# Side-chain replacements in an antibody Fv against a Bacteroidota stress responsive protein

The target is a stress responsive protein from Bacteroidota, possibly a single domain of it: MIRHIVMFKLKQEYSAEEKAKYAAEIKEKLVMLPAKIPVIKKYEVGLDVLQTDRSYDIVLIAEFEDIKALDKYTVHPDHQEAVVLIRKHRNEIAVLDYKF

The starting Fv, with VH and VL each numbered sequentially, is: VH: EVQLQESGPSLVKPSQTLSLTCSVTGDSKNSYYWSWIRKFPGNKLEYMGYILYSGVAVYHPSLKSRISITRDTSKNQHYLQLSSVTTEDTATYYCANDQGDYWGEGTLVTVSA VL: DIVLTQSPATLSVTPGDSVSLSCRASQSVKSYLHWYQQKSHESPRLLIKYDDELNSGIPSRFSGSGSGTDFTLSINSVETEDFGMYFCQQDLGFPFTFGGGTKLEIK

In silico complex, binder last:
């Protein structure tokens, strides 16, 4: 099994209202993916609640059978649509992938 | 700030493989993928494909049988290979980041006998 | 593939004129339309991202407008350094595509 973890920070120039709006939009787009992408075993999207200067804004936690399944997810057209939306609003991205 | 530079042969014979290197310098940690784009004579631009930070590549469907995009993370380099070239592959080849705000200088590759 | 059609193909103007360049998409690209400038022997330069966002370091005489399928790049009071090729590009749907370009040239 592979666990895929991604965190993003939204653009710093966004107001708190704008960050909340865009984070909700990104979460909505991401949570639709498991129904469209069969290789996804588990899928969780979280929004940060503390909002400190060390905080990221959004986390994705997903599970896949193996790296081949993760690759199928990564190149899937519906995932690419979500990436396009995230790219528009994110300032930073962090990624961790591990076996378990 | 990121800088990109293409390198490779400027002349390739038909039926051979075109091979180019994109060298990336500067802080590239926020780039999700790296792209290869070419500009034909007559100012037509084609987005050939890209390679994700994970090493997975996505290719233009018309090129899928002949194209390979790979990387060497230790050298911070990305590679384009295009097999079975014809004169129709004569173009200026660019690499670029995912946001499109950093491009290499481009390298002209001429395919002729 | 999403086809981007740019018009006019060539636009001849005198420095100081204001101009508008058109880009039309064969289907909606939502807000994922970008504009590039390319001068002779130079790499493309990102001017406008996401329809109307001015890229860092780009003069404010450049602006973008439109949405969906119909987009405009405007240059208020063209300067001699602005002559060259202008391309629109979409990255909503792969394969990502470019328009055929508009050449801005001196009259």
């Amino acid at each position: 099994m592979i666990r895929h973890i991604v965190m993003f920070k939204l653009k710093q120039e966004y107001s708190a209202e704008e960050k909340a709006k865009y984070a909700a939009e990104i979460k909505e787009k991401l949570v639709m993916l498991p129904a469209k992408i069969p290789v996804i075993k588990k899928y969780e999207v979280g929004l940060d609640v503390l909002q400190t200067d060390r905080s990221y804004d959004i986390v994705l936690i997903a599970e896949f059978e193996d790296i081949k399944a993760l690759d199928k997810y990564t190149v899937h057209p519906d995932h690419q649509e979500a990436v396009v939306l995230i790219r528009k609003h994110r300032n930073e991205i962090a990624v961790l992938d591990y076996k378990f | 700030e990121v800088q990109l530079q293409e390198s490779g042969p400027s002349l390739v014979k038909p039926s051979q493989t075109l091979s180019l290197t994109c060298s990336v310098t500067g802080d590239s940690k926020n780039s999700y993928y790296w792209s290869w784009i070419r500009k034909f004579p007559g100012n037509k631009l084609e987005y050939m494909g890209y390679i994700l930070y994970s090493g997975v590549a996505v290719y233009h469907p018309s090129l899928k049988s002949r194209i390979s995009i790979t990387r060497d993370t230790s050298k911070n380099q990305h590679y384009l290979q295009l097999s079975s070239v014809t004169t129709e592959d004569t173009a200026t080849y660019y690499c670029a980041n995912d946001q499109g705000d950093y491009w290499g200088e481009g390298t002209l590759v001429t395919v002729s006998a | 593939d999403i086809v981007l059609t740019q018009s006019p193909a060539t636009l001849s103007v005198t420095p100081g004129d204001s101009v508008s360049l058109s880009c039309r998409a064969s289907q909606s690209v939502k807000s994922y339309l970008h504009w590039y400038q390319q001068k002779s022997h130079e790499s493309p330069r990102l001017l406008i991202k996401y329809d109307d966002e001015l890229n860092s370091g780009i003069p404010s005489r450049f602006s973008g407008s439109g949405s969906g399928t119909d987009f405009t790049l405007s240059i208020n009071s063209v300067e001699t350094e602005d002559f060259g090729m202008y391309f629109c590009q979409q990255d909503l749907g792969f394969p990502f595509t470019f328009g055929g370009g508009t050449k801005l040239e001196i009259k």

All structures and changes in binding described here are computed predictions, and none has been checked by experiment.

## Round 1: VL S31A/Y50E

Relative to the starting design, VL S31A/Y50E is predicted to bind far worse. Both original residues engage target Lys88, VL Ser31 through a hydrogen bond and VL Tyr50 by lying against it. After the replacements, the Fv cannot be placed reliably on the target. Alanine lacks the hydroxyl, and glutamate, though opposite in charge to lysine, lacks the ring, so either loss could be responsible. The starting design remains the current lead.

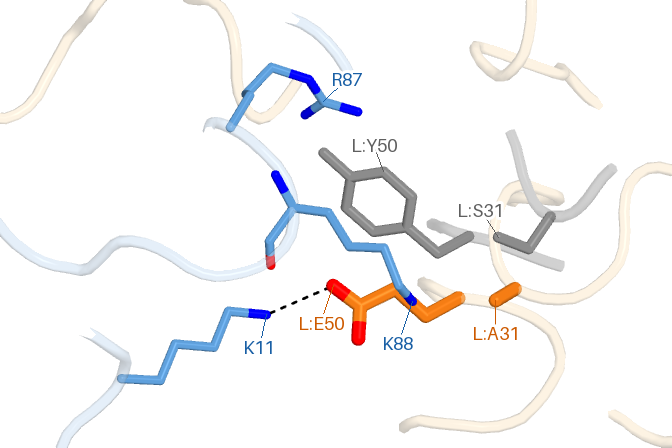
VL S31A/Y50E near target Lys11, Arg87 and Lys88, with old side chains in gray, new ones in orange and target residues in blue. Dashes in these pictures mark polar contacts in a single prediction; the text follows the consensus of the predictions, so the two can differ.

## Round 2: VH V56A and VL D51N

Carrying VH V56A and VL D51N, the Fv is expected to be a stronger binder than the current lead. VH Ala56 rests against target Asp71 as the valine did, and VL position 51 makes no lasting target contact as either aspartate or asparagine. Elsewhere, VL Lys30 no longer sits close to target Lys29. Less repulsion between these positive charges may account for the gain, although neither replacement can be credited alone. Both are carried forward.

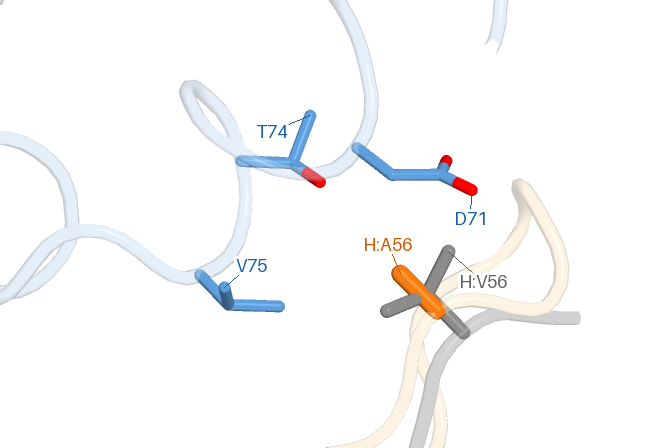
VH V56A with target Asp71, Thr74 and Val75.

## Round 3: VL L92I

In this binder, VL L92I does not appreciably alter predicted binding. Leucine and isoleucine each only graze target Val84, so moving the branch point of this hydrophobic side chain probably changes little at the interface. The current lead keeps leucine.

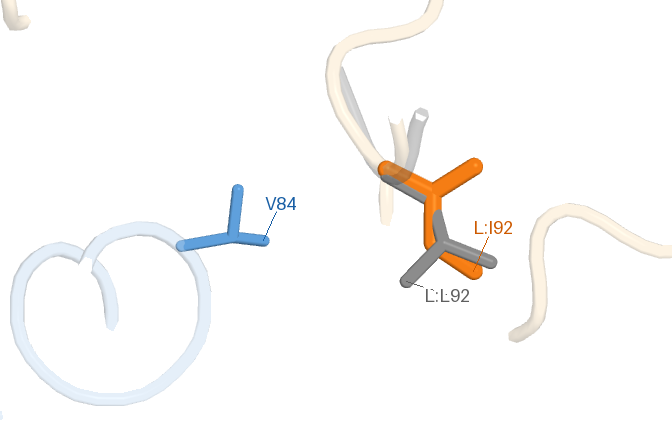
VL L92I beside target Val84.

## Round 4: VH K29I and VL S31A

Compared with the current lead, the variant with VH K29I and VL S31A is computed to bind far worse. Beforehand, VH Lys29 just brushes target Ile93, while VL Ser31 hydrogen-bonds to target Lys88. Afterward there is no dependable model of the complex to inspect. VL S31A is common to this result and that of round 1, which casts suspicion on losing the serine, but a second replacement accompanies it each time. Neither change is kept.

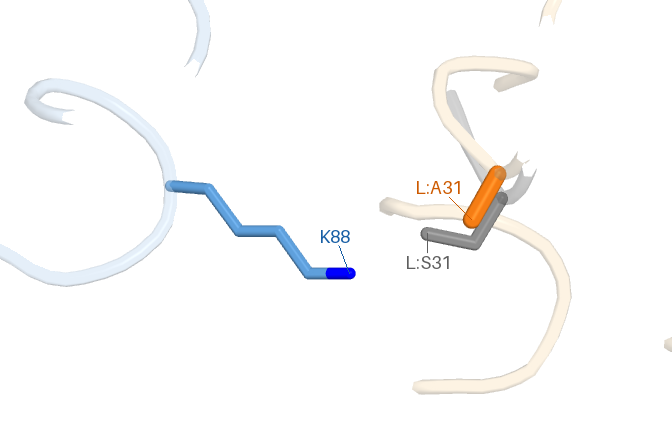
VL S31A beside target Lys88.

## Round 5: VH K29R and VL F96Y

With VH K29R and VL F96Y, the Fv is predicted to be a stronger binder than the current lead. VH Arg29 preserves the lysine's positive charge and its glancing contact with target Ile93. VL Tyr96 adds a hydroxyl to the ring and lightly touches target Val84 as well as Arg87, which the phenylalanine already grazed. Such marginal contacts do not explain the gain. Both replacements join the current lead.

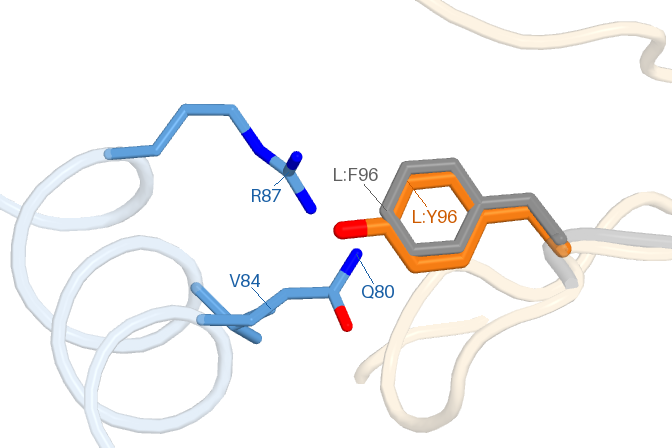
VL F96Y with target Gln80, Val84 and Arg87.

## Round 6: VL E53Y

In this Fv, VL E53Y reduces modelled binding. VL Glu53 forms a salt bridge with Lys11 in a target loop, whereas the neutral tyrosine finds no steady partner. Contacts appear elsewhere, with VH Tyr32 against target His79 and VH Tyr53 hydrogen-bonded to target His4, but they apparently do not make up for the lost charge pair. The glutamate stays.

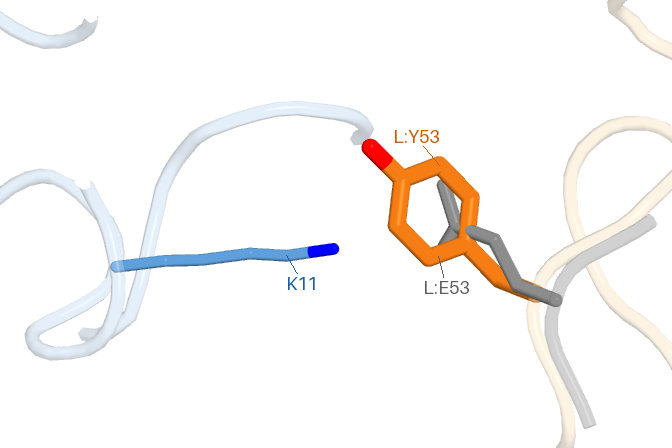
VL E53Y near target Lys11.

## Round 7: VH Y53V

Relative to the current lead, VH Y53V is expected to bind worse. VH Tyr53 uses both its ring and its polar character on a target strand, lying against Val95 and hydrogen-bonding to Asp97. Valine keeps no stable contact, presumably because it is too short and has no hydroxyl. VH Ala56 gains a contact with target Thr74, which seems insufficient compensation, and the tyrosine is retained.

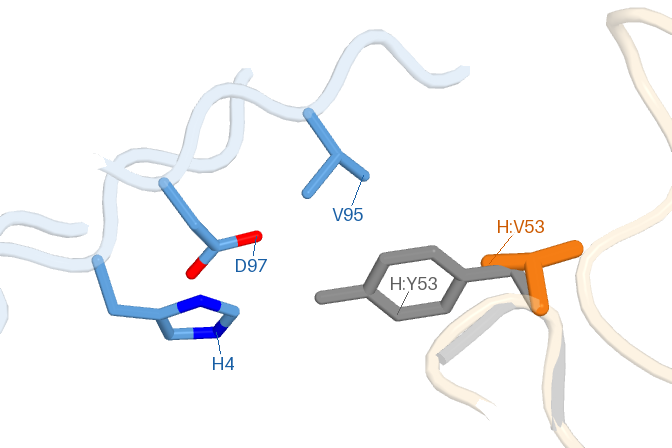
VH Y53V with target His4, Val95 and Asp97.

## Round 8: VH Q99Y

Carrying VH Q99Y, the Fv is computed to be a weaker binder than the current lead. Like the glutamine, VH Tyr99 lies against target Arg87 and hydrogen-bonds to its backbone, and it also reaches target Arg90.

Its neighbours rearrange, however. VH Tyr32 and Tyr33 settle against target Arg87, and VH Asp98 gains a backbone hydrogen bond with that residue. Meanwhile VH Tyr32 leaves target Ile93, and the hydrogen bonds from VH Tyr33 to target Arg87 and from VH Tyr53 to target Asp97 disappear. The bulkier ring may therefore add packing at the expense of more valuable interactions. Glutamine is kept.

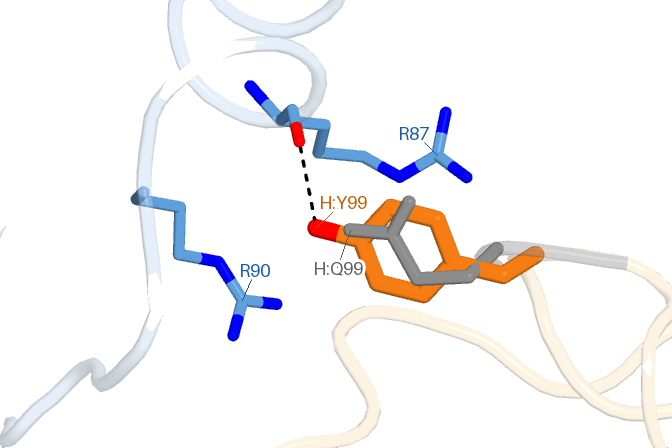
VH Q99Y with target Arg87 and Arg90.

## Round 9: VH Y33R and VL S31N

Together, VH Y33R and VL S31N sharply reduce predicted binding. VH Tyr33 hydrogen-bonds to target Arg87, whereas VH Arg33 presses a like charge against it. VL Asp91 also loses its packing and backbone hydrogen bond with that target arginine.

VL Asn31 preserves the serine's hydrogen bond to target Lys88, and new hydrogen bonds link VH Tyr53 to target His4 and VL Tyr50 to the backbone of target Lys88. Repulsion at target Arg87 is thus the likelier cause, though the replacements are not tested separately. Both are discarded.

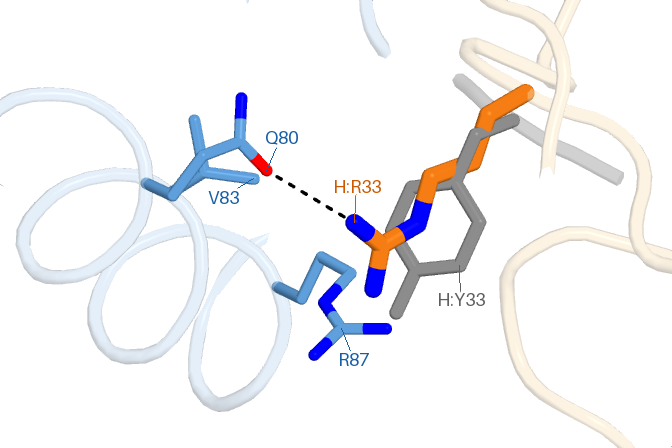
VH Y33R with target Gln80, Val83 and Arg87.

## Round 10: VH Y50F/L52I

Against the current lead, VH Y50F/L52I is predicted to bind worse. VH Tyr50 hydrogen-bonds to target Gln80, while phenylalanine, lacking the hydroxyl, only skims it. VH Ile52 meets target Thr74 as the leucine did. Nearby, VH Tyr33 and Asp98 gain packing against target Arg87 as VL Asp91 loses it, and VH Tyr53 gives up its hydrogen bond to target Asp97. The missing hydroxyl is a plausible cause, but the isoleucine may contribute. The current lead is unchanged.

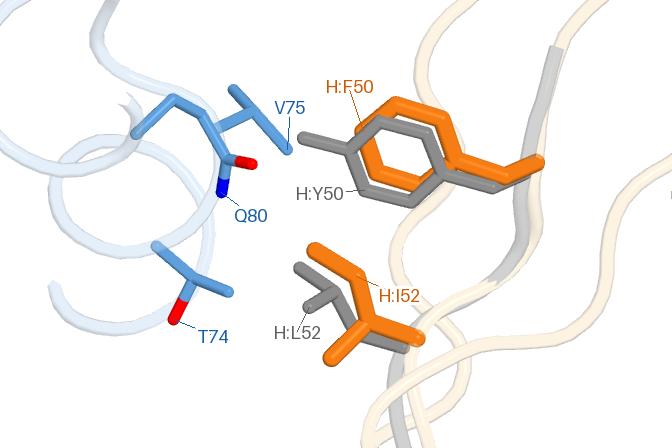
VH Y50F/L52I with target Thr74, Val75 and Gln80.

## Round 11: VH L52F

With VH L52F, the Fv is expected to be a much stronger binder than the current lead. Phenylalanine sits on the same helical target residue as leucine, Thr74, but the packing around it spreads. VH Tyr32 now meets target Val95, VH Ala56 meets target Thr74, and VH Val58 meets target Gln80. The broad, flat ring probably fills this space more completely and helps seat CDR-H1 and CDR-H2. The replacement is carried forward.

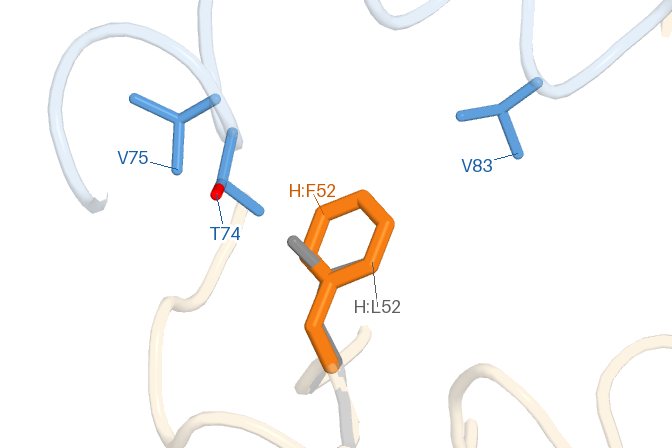
VH L52F with target Thr74, Val75 and Val83.

## Round 12: VH F52S

In this binder, VH F52S weakens computed binding. The small, polar serine scarcely reaches target Thr74, on which the ring rested. The contacts of VH Tyr32 with target Val95 and of VH Val58 with target Gln80 also vanish, suggesting that the ring supports its neighbours. The current lead keeps phenylalanine.

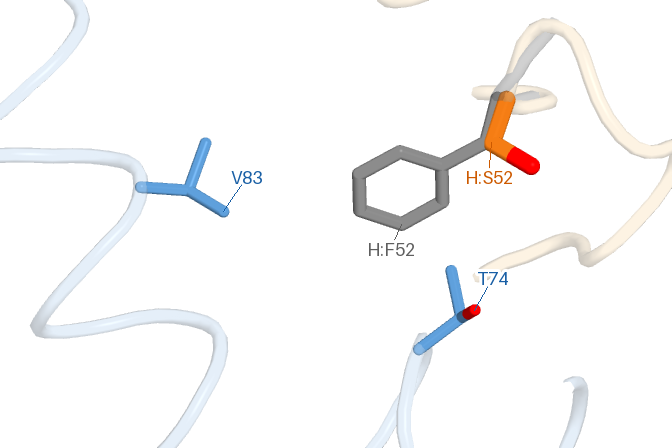
VH F52S with target Thr74 and Val83.

## Round 13: VH N30S

Relative to the current lead, VH N30S is predicted to bind about the same. Serine keeps the backbone hydrogen bond to target Arg90 but loses the asparagine's packing against target Glu92. A main-chain bond need not depend on the side chain, which may explain the tolerance. Asparagine remains in place.

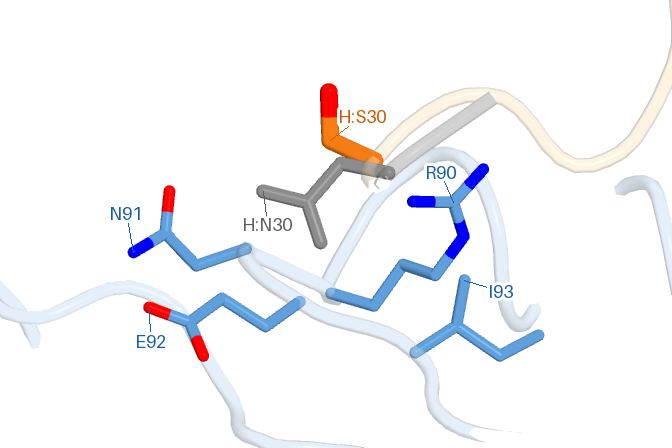
VH N30S with target Arg90, Asn91, Glu92 and Ile93.

## Round 14: VL Y96F

Carrying VL Y96F, the Fv is little different from the current lead in modelled affinity. Restoring phenylalanine removes the faint contact with target Val84 and leaves the one with target Arg87. The hydroxyl thus appears dispensable. This hints that VH K29R mattered more in round 5, although VH position 52 has changed since then. The current lead retains tyrosine.

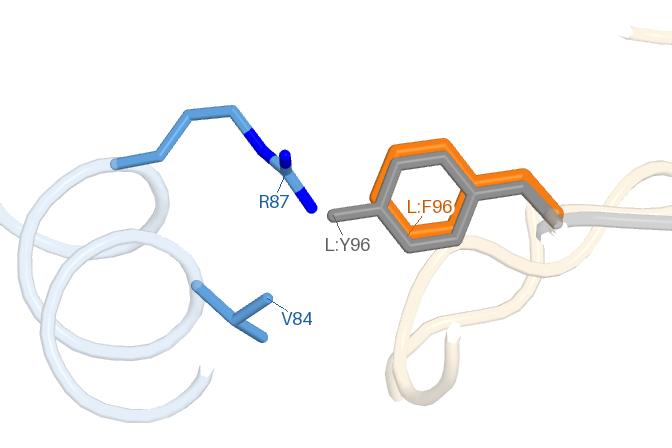
VL Y96F with target Val84 and Arg87.

## Round 15: VH F52G

In this Fv, VH F52G greatly reduces predicted binding. Where phenylalanine lay against target Thr74, glycine makes no persistent contact, and VH Tyr32 again loses target Val95. Removing the side chain probably leaves a gap and may also loosen the loop, which would fit a larger penalty than that for serine. Phenylalanine stays.

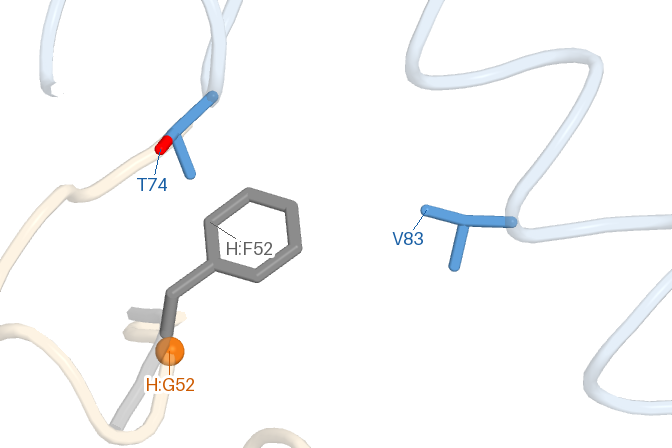
VH F52G with target Thr74 and Val83.

## Round 16: VL D91Y

Compared with the current lead, VL D91Y is expected to bind about equally well. Tyrosine gives up the aspartate's salt bridge with target Arg87 but keeps the packing and the backbone hydrogen bond, while VL Tyr50 gains a hydrogen bond to the same arginine. That bond, together with a ring against the arginine, may offset the lost charge. The replacement is not adopted.

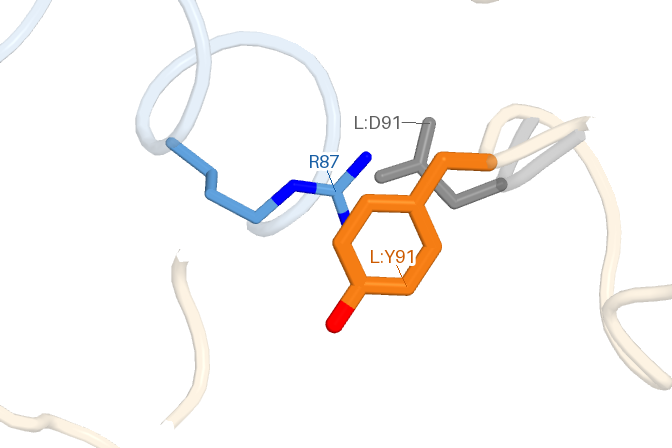
VL D91Y beside target Arg87.

## The resulting design: VH K29R/L52F/V56A and VL D51N/F96Y

The best design overall is the one reached in round 11, and it is predicted to bind far better than the starting Fv.

Its sequence is: VH: EVQLQESGPSLVKPSQTLSLTCSVTGDSRNSYYWSWIRKFPGNKLEYMGYIFYSGAAVYHPSLKSRISITRDTSKNQHYLQLSSVTTEDTATYYCANDQGDYWGEGTLVTVSA VL: DIVLTQSPATLSVTPGDSVSLSCRASQSVKSYLHWYQQKSHESPRLLIKYNDELNSGIPSRFSGSGSGTDFTLSINSVETEDFGMYFCQQDLGFPYTFGGGTKLEIK

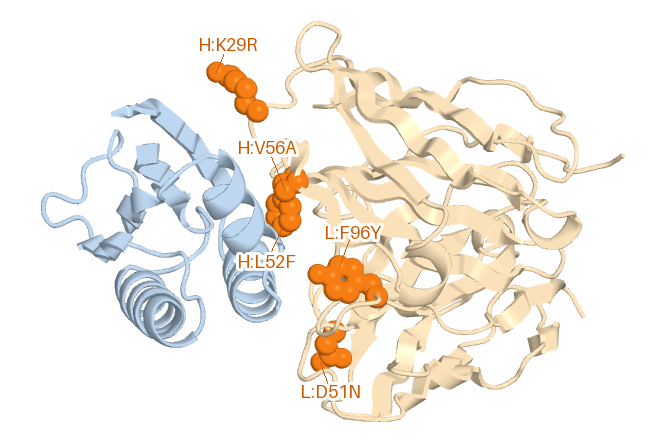
The whole final complex, with the target in pale blue, the Fv in pale orange and the side chains that differ from the start as orange spheres.

## What this target wants from a binder

On the target's helical surface around Thr74, the predictions favor a large hydrophobic ring at VH position 52. Phenylalanine there gives the only gain traced to a single replacement, and it outperforms leucine, serine and glycine. They also favor tyrosines that combine a ring with a hydrogen bond: VH Tyr53 at target Val95 and Asp97 and, on evidence from paired replacements only, VH Tyr50 at target Gln80 and VH Tyr33 at target Arg87. VH Tyr32, never itself replaced, covers the hydrophobic target residues Val83, Ile93 and Val95.

Opposite the target's basic residues, the predictions favor acidic or hydrogen-bonding partners. VL Glu53 pairs with target Lys11, VH Asp98 with target Arg90, and VH Gln99 and VL Asp91 with target Arg87, while VL Ser31, Tyr32 and Tyr50 surround target Lys88. There is some latitude, since serine at VH position 30, tyrosine at VL 91, isoleucine at VL 92 and phenylalanine at VL 96 each leave computed binding about the same.

The predictions argue against small side chains at VH positions 52 and 53, a bulky ring at VH 99 and loss of the acid at VL 53. With less certainty about the individual cause, they also argue against placing a positive charge beside target Arg87 or stripping the hydroxyl and ring that meet target Lys88.